# Editing an antibody against a nitrite reductase small subunit

The target was the small subunit of the NAD(P)H nitrite reductase of Marinomonas, or possibly one domain of it.

Target sequence: MTTRWTVLCEQADLIEGAGIAAMLDGQQLALFYVPESEQKVFAISNWDPIGKANVLSRGLLANLKDQWSVASPLYKQHYELLSGQCLEEEGVQIPTWSVKLETGKVLVACE

The site combined strand residues, including W5, V99 to E102 and A109, with loops carrying M1 to T3, E36 to K40, K65, D66, L82 and S98. The binder was an antibody Fv, numbered here sequentially along each chain.

Starting design: VH: EVQLQQSGAELVRPGALVKLSCKASGFTISDVFLHWVKQRPEQGLEWIGWINPKTGKTIYDPRFRGKASITADTSSNTAYLQLSSLTSEDAAVYYCATNLSESIRAFGYWGQGTTLTVSA VL: DIQMTQSPSSLFASLGGKVTITCKASQDIGHYLAWFQHKPGKGPRLLIHYASDLGPGIPSRFSGSGSGRDYSFSISNLEPEDIATYYCLQNTSRRTFGGGTKLEIK

All structures and outcomes were computed, so calling an edit helpful or harmful reflects a prediction about the interface, not a measured affinity. Each step was made on, and compared with, the best design so far, called the working design.

## Step 1: heavy-chain H35K/K57H

Heavy-chain H35 only grazed target E38, as heavy-chain K57 did target N63 and D66. Replacing both was predicted to be very harmful. No reliable binding pose emerged, and such faint original contacts did not explain why.

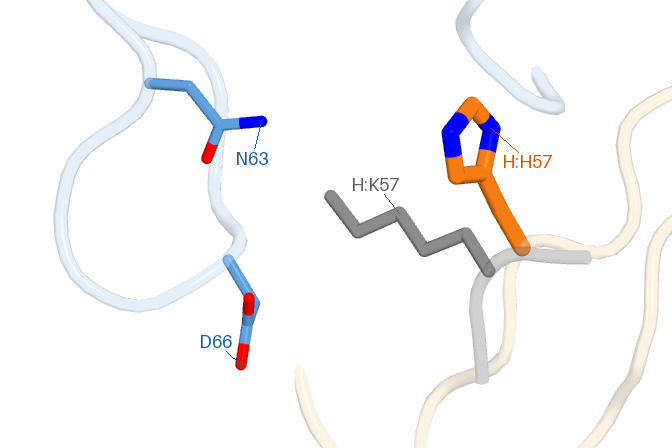
Heavy-chain K57H laid onto the earlier pose, with the old side chain gray, the new one orange, and target N63 and D66 blue. Dashes in these pictures mark polar contacts in a single prediction; the text counts only contacts that most of the models share.

## Step 2: heavy-chain R105P and light-chain Y32N/D53E/T92V

Heavy-chain R105 rested on target Q39, which also hydrogen-bonded to the light-chain T92 backbone. Light-chain Y32 lay against target L82 and bonded to S98, while light-chain D53 bonded to target T3.

The combination was predicted to be harmful, and the antibody could not be placed with confidence. Disturbing several polar contacts at once may have been responsible.

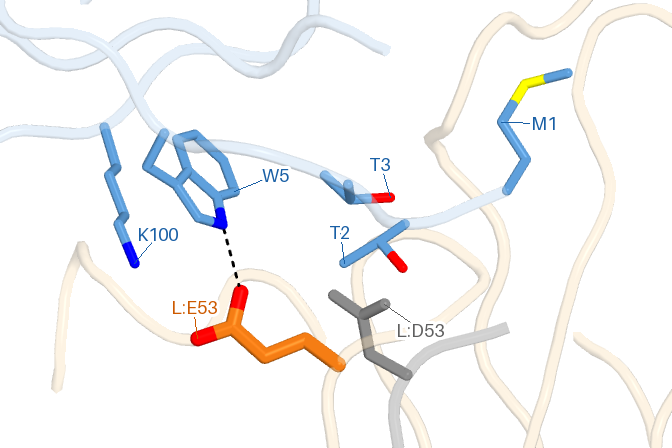
Light-chain D53E with target M1 to T3, W5 and K100.

## Step 3: heavy-chain F33H/F107L

Heavy-chain F33, in CDR-H1, covered target S37 and E38, whereas heavy-chain F107 had no lasting target contact. The pair was predicted to be harmful and left the pose uncertain. Histidine may have packed less well than a phenyl ring, though the leucine could also have altered CDR-H3.

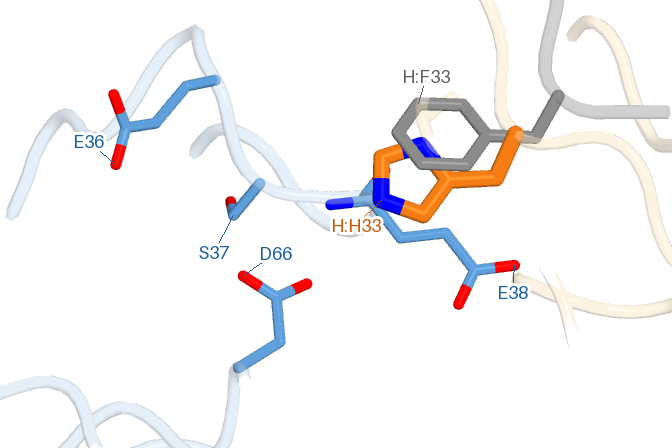
Heavy-chain F33H with target E36 to E38 and D66.

## Step 4: heavy-chain S103D and light-chain S52A/S93N/R94Q

Heavy-chain S103 touched target K100. Light-chain S52 hydrogen-bonded to the target M1 backbone, light-chain S93 brushed target E38, D66 and Q67, and light-chain R94 formed a salt bridge with target D66.

These edits were predicted to be very harmful, with no dependable pose. Neutral glutamine cannot form a salt bridge, which offered one possible cause.

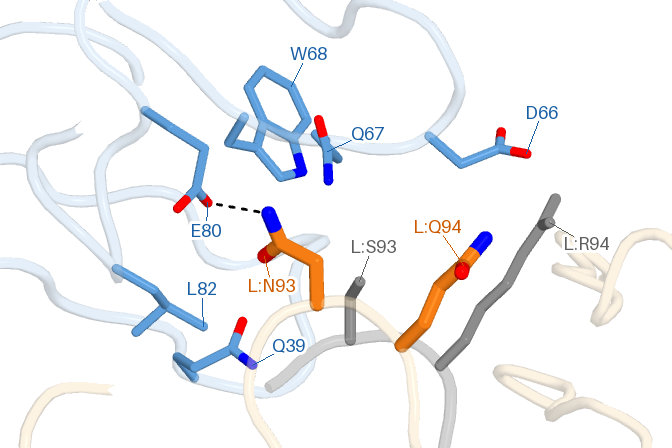
Light-chain S93N/R94Q with target Q39, D66, Q67 and L82.

## Step 5: heavy-chain N52K/K57N/E102D and light-chain S52G

Heavy-chain N52 had no steady partner, heavy-chain K57 grazed target N63 and D66, and heavy-chain E102 lay against target K40. Light-chain S52 bonded to the target M1 backbone. Together the edits were predicted to be very helpful, and this became the working design.

Heavy-chain K52 now hydrogen-bonded to the target E36 backbone, and heavy-chain D102 touched target K40 and L101. Heavy-chain N57 and light-chain G52 made no steady contact. The pose shifted, bringing heavy-chain W50 onto target D66 and light-chain H31 onto target T3 and S98, while light-chain Y32 lost its bond to target S98. The benefit may have come from this reseating, but no single edit could be credited.

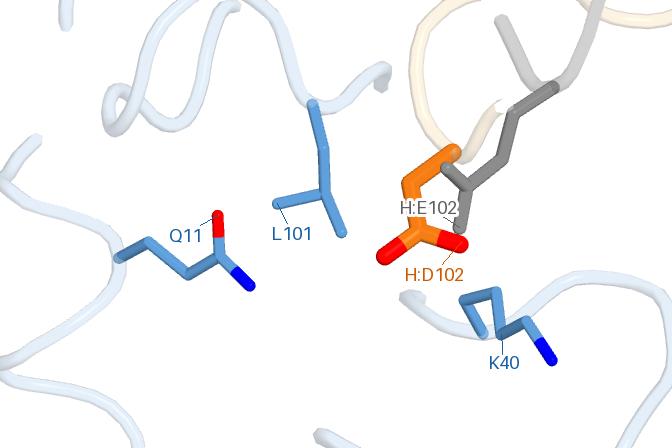
Heavy-chain E102D with target Q11, K40 and L101.

## Step 6: heavy-chain F33W and light-chain Y32M

Heavy-chain F33 now contacted target S37, E38 and D66. Light-chain Y32 rested on target S98 and bonded to the V99 backbone. Exchanging them was predicted to be very harmful, and no convincing pose remained. Tryptophan may have been too bulky, and methionine lacked tyrosine's ring and hydroxyl.

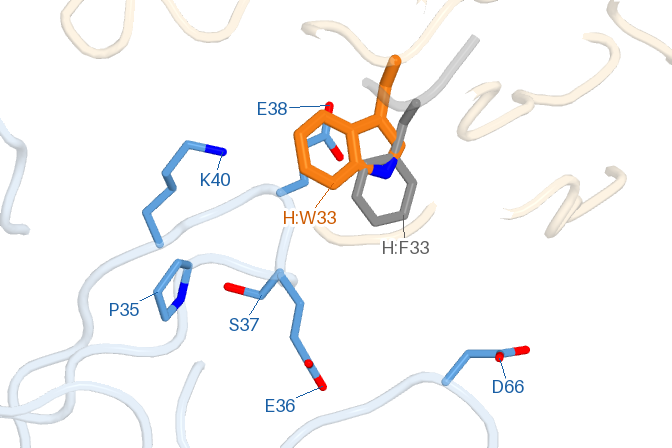
Heavy-chain F33W with target P35 to E38, K40 and D66.

## Step 7: light-chain I29R/H31F

In CDR-L1, light-chain I29 had no stable target contact. Light-chain H31 packed against target T3, W5, S98 and A109, hydrogen-bonding to T3 and S98. The pair was predicted to be helpful and was carried forward.

Light-chain F31 kept a backbone bond to target S98 and covered T3, S98, A109, C110 and E111, while light-chain R29 merely skimmed target S83. Elsewhere, heavy-chain T55 and N57 gained contacts with the target loop around D66. Packing toward the target's C-terminus plausibly outweighed the lost side-chain bonds, although the arginine may have contributed.

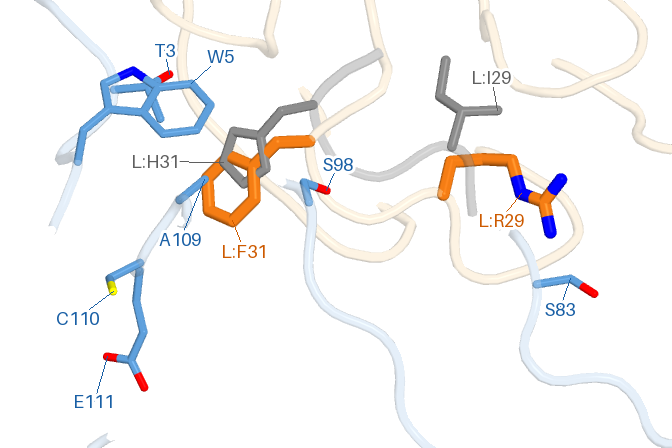
Light-chain I29R/H31F with target T3, S83, S98 and A109 to E111.

## Step 8: heavy-chain S103Y and light-chain D53E

Heavy-chain S103 sat against target E102. Light-chain D53 bonded to target W5 and the T3 backbone and formed a salt bridge with K100. The changes were predicted to be very harmful.

Heavy-chain Y103 found no steady partner. Light-chain E53 held target W5 and K100 but lost T3. The heavy chain gained bonds to target E38 while losing contacts at K65 and D66, suggesting that the longer side chains disturbed the fit.

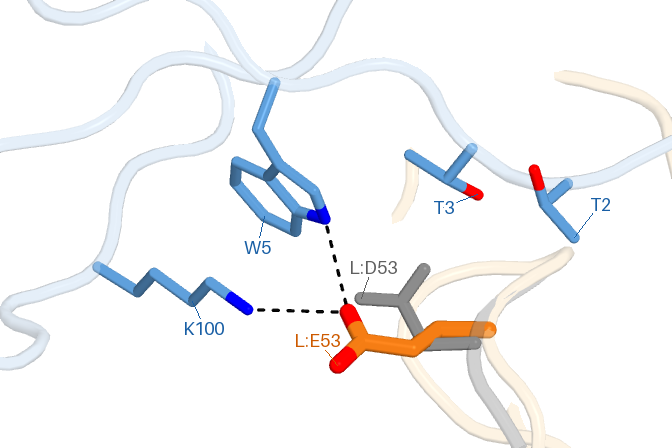
Light-chain D53E with target T2, T3, W5 and K100.

## Step 9: heavy-chain F33R/K52Q and light-chain F31W/R95K

Heavy-chain F33 covered target S37, E38 and D66, and light-chain F31 covered the patch around target S98 and A109. Heavy-chain K52 and light-chain R95 formed salt bridges with target D66 and E38, respectively.

The set was predicted to be very harmful and gave no trustworthy pose. Replacing both phenyl rings may have spoiled the packing on two patches at once.

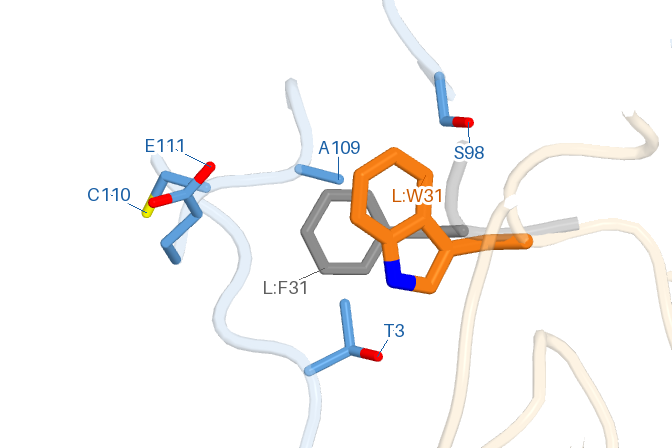
Light-chain F31W with target T3, S98 and A109 to E111.

## Step 10: light-chain Y50H/G52D/T92D/S93N

Light-chain Y50 and G52 bonded through their backbones to target T3, and the tyrosine also engaged target W5, V99 and K100. Light-chain T92 rested on target L82, which light-chain S93 grazed. The edits were predicted to be harmful.

Light-chain H50 still lay against target W5 and K100, and light-chain N93 against target L82, but both aspartates made only glancing contact. Lost hydrogen bonds to target T3 and V99 probably contributed.

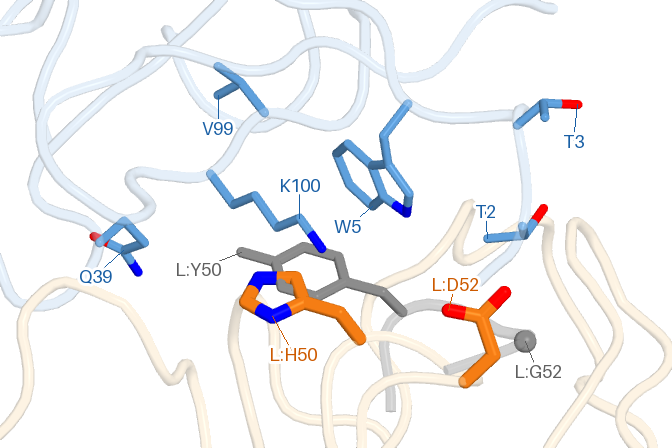
Light-chain Y50H/G52D with target T2, T3, W5, V99 and K100.

## Step 11: light-chain Y32I/A51H

Light-chain Y32 nestled among target Q39, L82 and S98, bonding to Q39 and the V99 backbone. Light-chain A51 scarcely reached target T3. This pair was predicted to be very harmful.

Both new residues only brushed target S98, and light-chain F31 lost its backbone bond there. Isoleucine apparently could not replace a side chain that both packed and hydrogen-bonded.

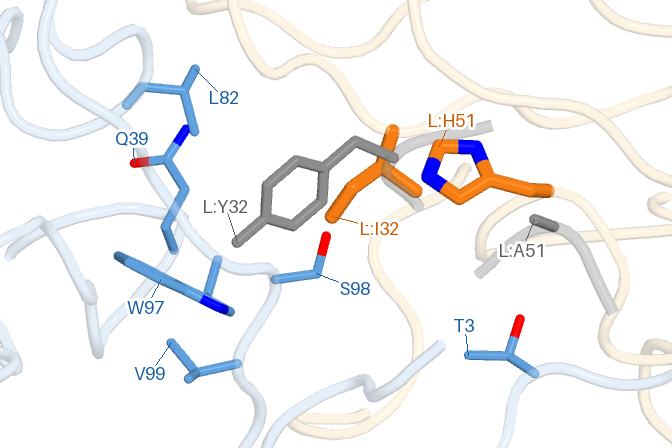
Light-chain Y32I/A51H with target T3, Q39, L82, S98 and V99.

## Step 12: heavy-chain F33H and light-chain A51Y

Heavy-chain F33 lay over target S37, E38 and D66, while light-chain A51 grazed target T3. Changing both was predicted to be very harmful.

Heavy-chain H33 retained only target E38. Light-chain Y51 gained a bond to target S98, but the pose shifted and heavy-chain K52 and T55 lost target D66. The local gain seemingly could not offset those losses.

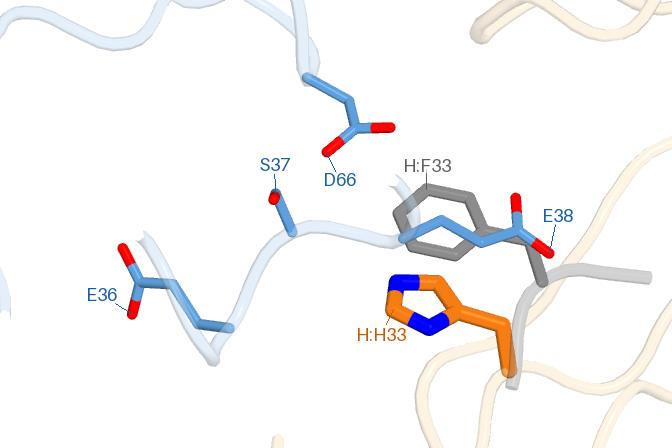
Heavy-chain F33H with target E36, S37, E38 and D66.

## Step 13: heavy-chain K52N/A106G

Heavy-chain K52 bonded to the target E36 backbone and formed a salt bridge with D66, while heavy-chain A106 had no steady contact. The edits, one restoring the original asparagine, were predicted to be helpful and entered the working design.

Heavy-chain N52 only skimmed target E36, heavy-chain G106 gained no partner, and light-chain Y50 lost its bond to target V99. The contacts did not explain the improvement, though the salt bridge appeared dispensable.

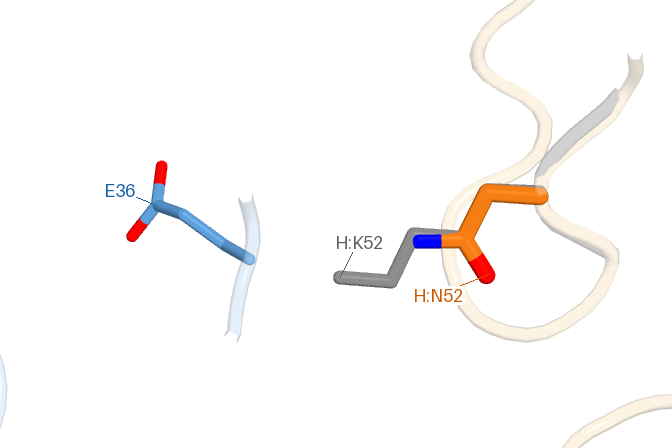
Heavy-chain K52N with target E36, the old binder laid onto the new pose.

## Step 14: light-chain Y32N/G52D

Light-chain Y32 still engaged target Q39, L82, S98 and V99, and the light-chain G52 backbone bonded to target T3. Replacing them was predicted to be very harmful.

Light-chain D52 bonded to target T3, but light-chain N32 hardly reached target L82, and light-chain F31 lost target T3 and S98. As in step 11, losing the tyrosine seemed to unseat its neighbor.

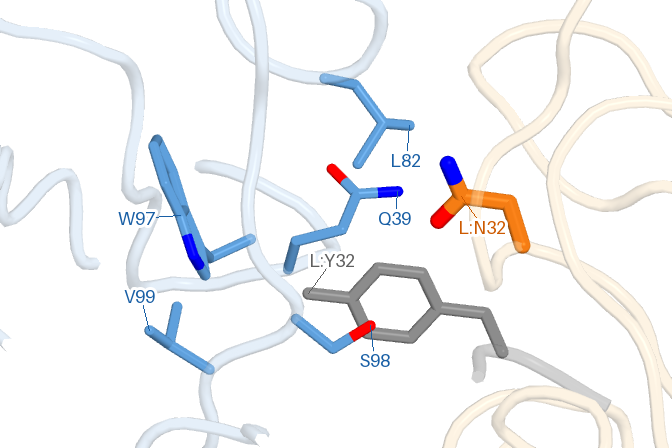
Light-chain Y32N with target Q39, L82 and W97 to V99.

## Step 15: light-chain Y32H/D53R

Light-chain Y32 bonded to target Q39 and V99, and light-chain D53 held target T3, W5 and K100. The result was predicted to be very harmful, with no reliable pose. Histidine probably lacked tyrosine's reach, and arginine may have repelled target K100.

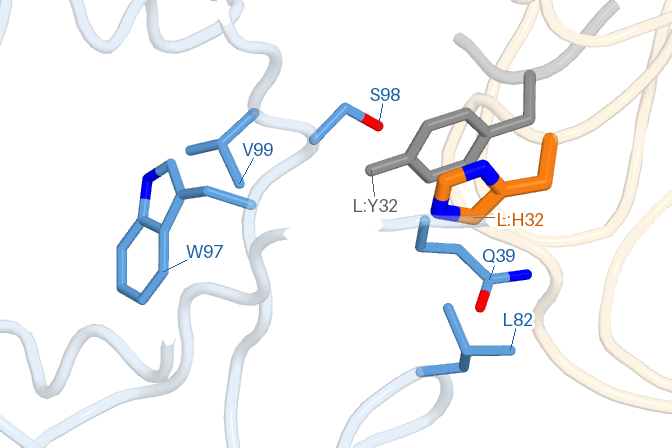
Light-chain Y32H with target Q39, L82 and W97 to V99.

## Step 16: heavy-chain S103M and light-chain G52Q

Heavy-chain S103 shared a backbone-to-backbone bond with target L101 and touched E102. Light-chain G52 bonded to target T3. Enlarging both was predicted to be very harmful.

Heavy-chain M103 lay against target E102, and light-chain Q52 against target T2 and T3, but both backbone bonds vanished. The added bulk likely prevented a close approach.

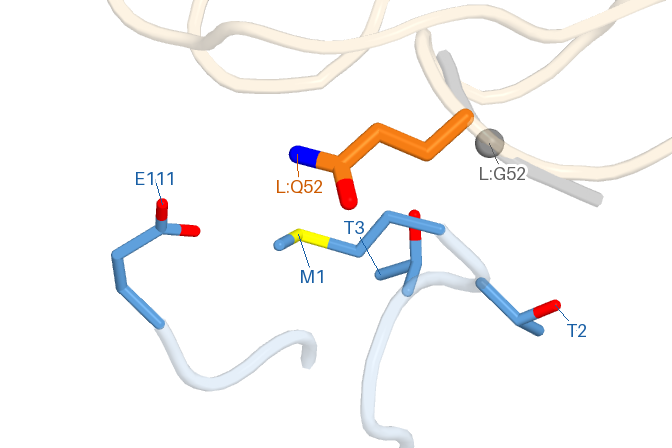
Light-chain G52Q with target M1 to T3 and E111.

## Step 17: heavy-chain F33N/W50N/D102Y and light-chain G30E

Heavy-chain F33 and W50 together covered target S37, E38 and D66. Heavy-chain D102 formed a salt bridge with target K40, and light-chain G30 brushed target S98.

These edits were predicted to be very harmful, leaving the pose unresolved. Removing two rings and a charge pair was a plausible cause.

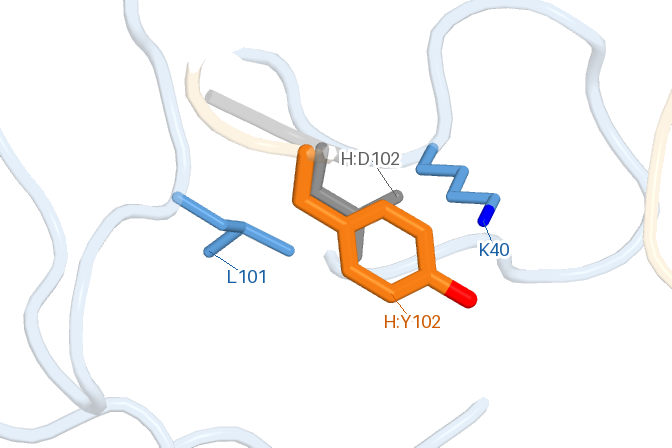
Heavy-chain D102Y laid onto the earlier pose, with target K40 and L101.

## The resulting design

The design from step 13 was the best overall, predicted to be far better than the start. It carried heavy-chain K57N/E102D/A106G and light-chain I29R/H31F/S52G, and its interface was modelled with confidence.

Final design: VH: EVQLQQSGAELVRPGALVKLSCKASGFTISDVFLHWVKQRPEQGLEWIGWINPKTGNTIYDPRFRGKASITADTSSNTAYLQLSSLTSEDAAVYYCATNLSDSIRGFGYWGQGTTLTVSA VL: DIQMTQSPSSLFASLGGKVTITCKASQDRGFYLAWFQHKPGKGPRLLIHYAGDLGPGIPSRFSGSGSGRDYSFSISNLEPEDIATYYCLQNTSRRTFGGGTKLEIK

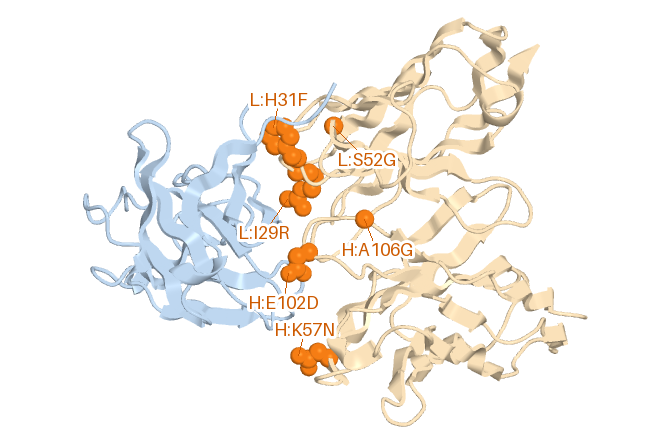
The whole final complex, with the target pale blue, the binder pale orange and side chains that differ from the start as orange spheres.

## What this target wanted from a binder

Because edits always came in groups, preferences at single positions remained inferences. The predictions favored aromatic packing: light-chain F31 over target T3, S98 and A109, light-chain Y50 against target W5 and K100, and heavy-chain F33 and W50 over target S37, E38 and D66. Light-chain Y32 combined packing with hydrogen bonds to target Q39 and V99.

They also favored matched charges, with light-chain D53 facing target K100, heavy-chain D102 facing target K40, and heavy-chain R105 and light-chain R95 facing target E38. Small residues suited the positions that bonded through the backbone, light-chain G52 and heavy-chain S103.

The predictions argued against adding bulk at those small positions, lengthening light-chain D53 or reversing its charge, and replacing heavy-chain F33 or light-chain Y32, even with another aromatic residue.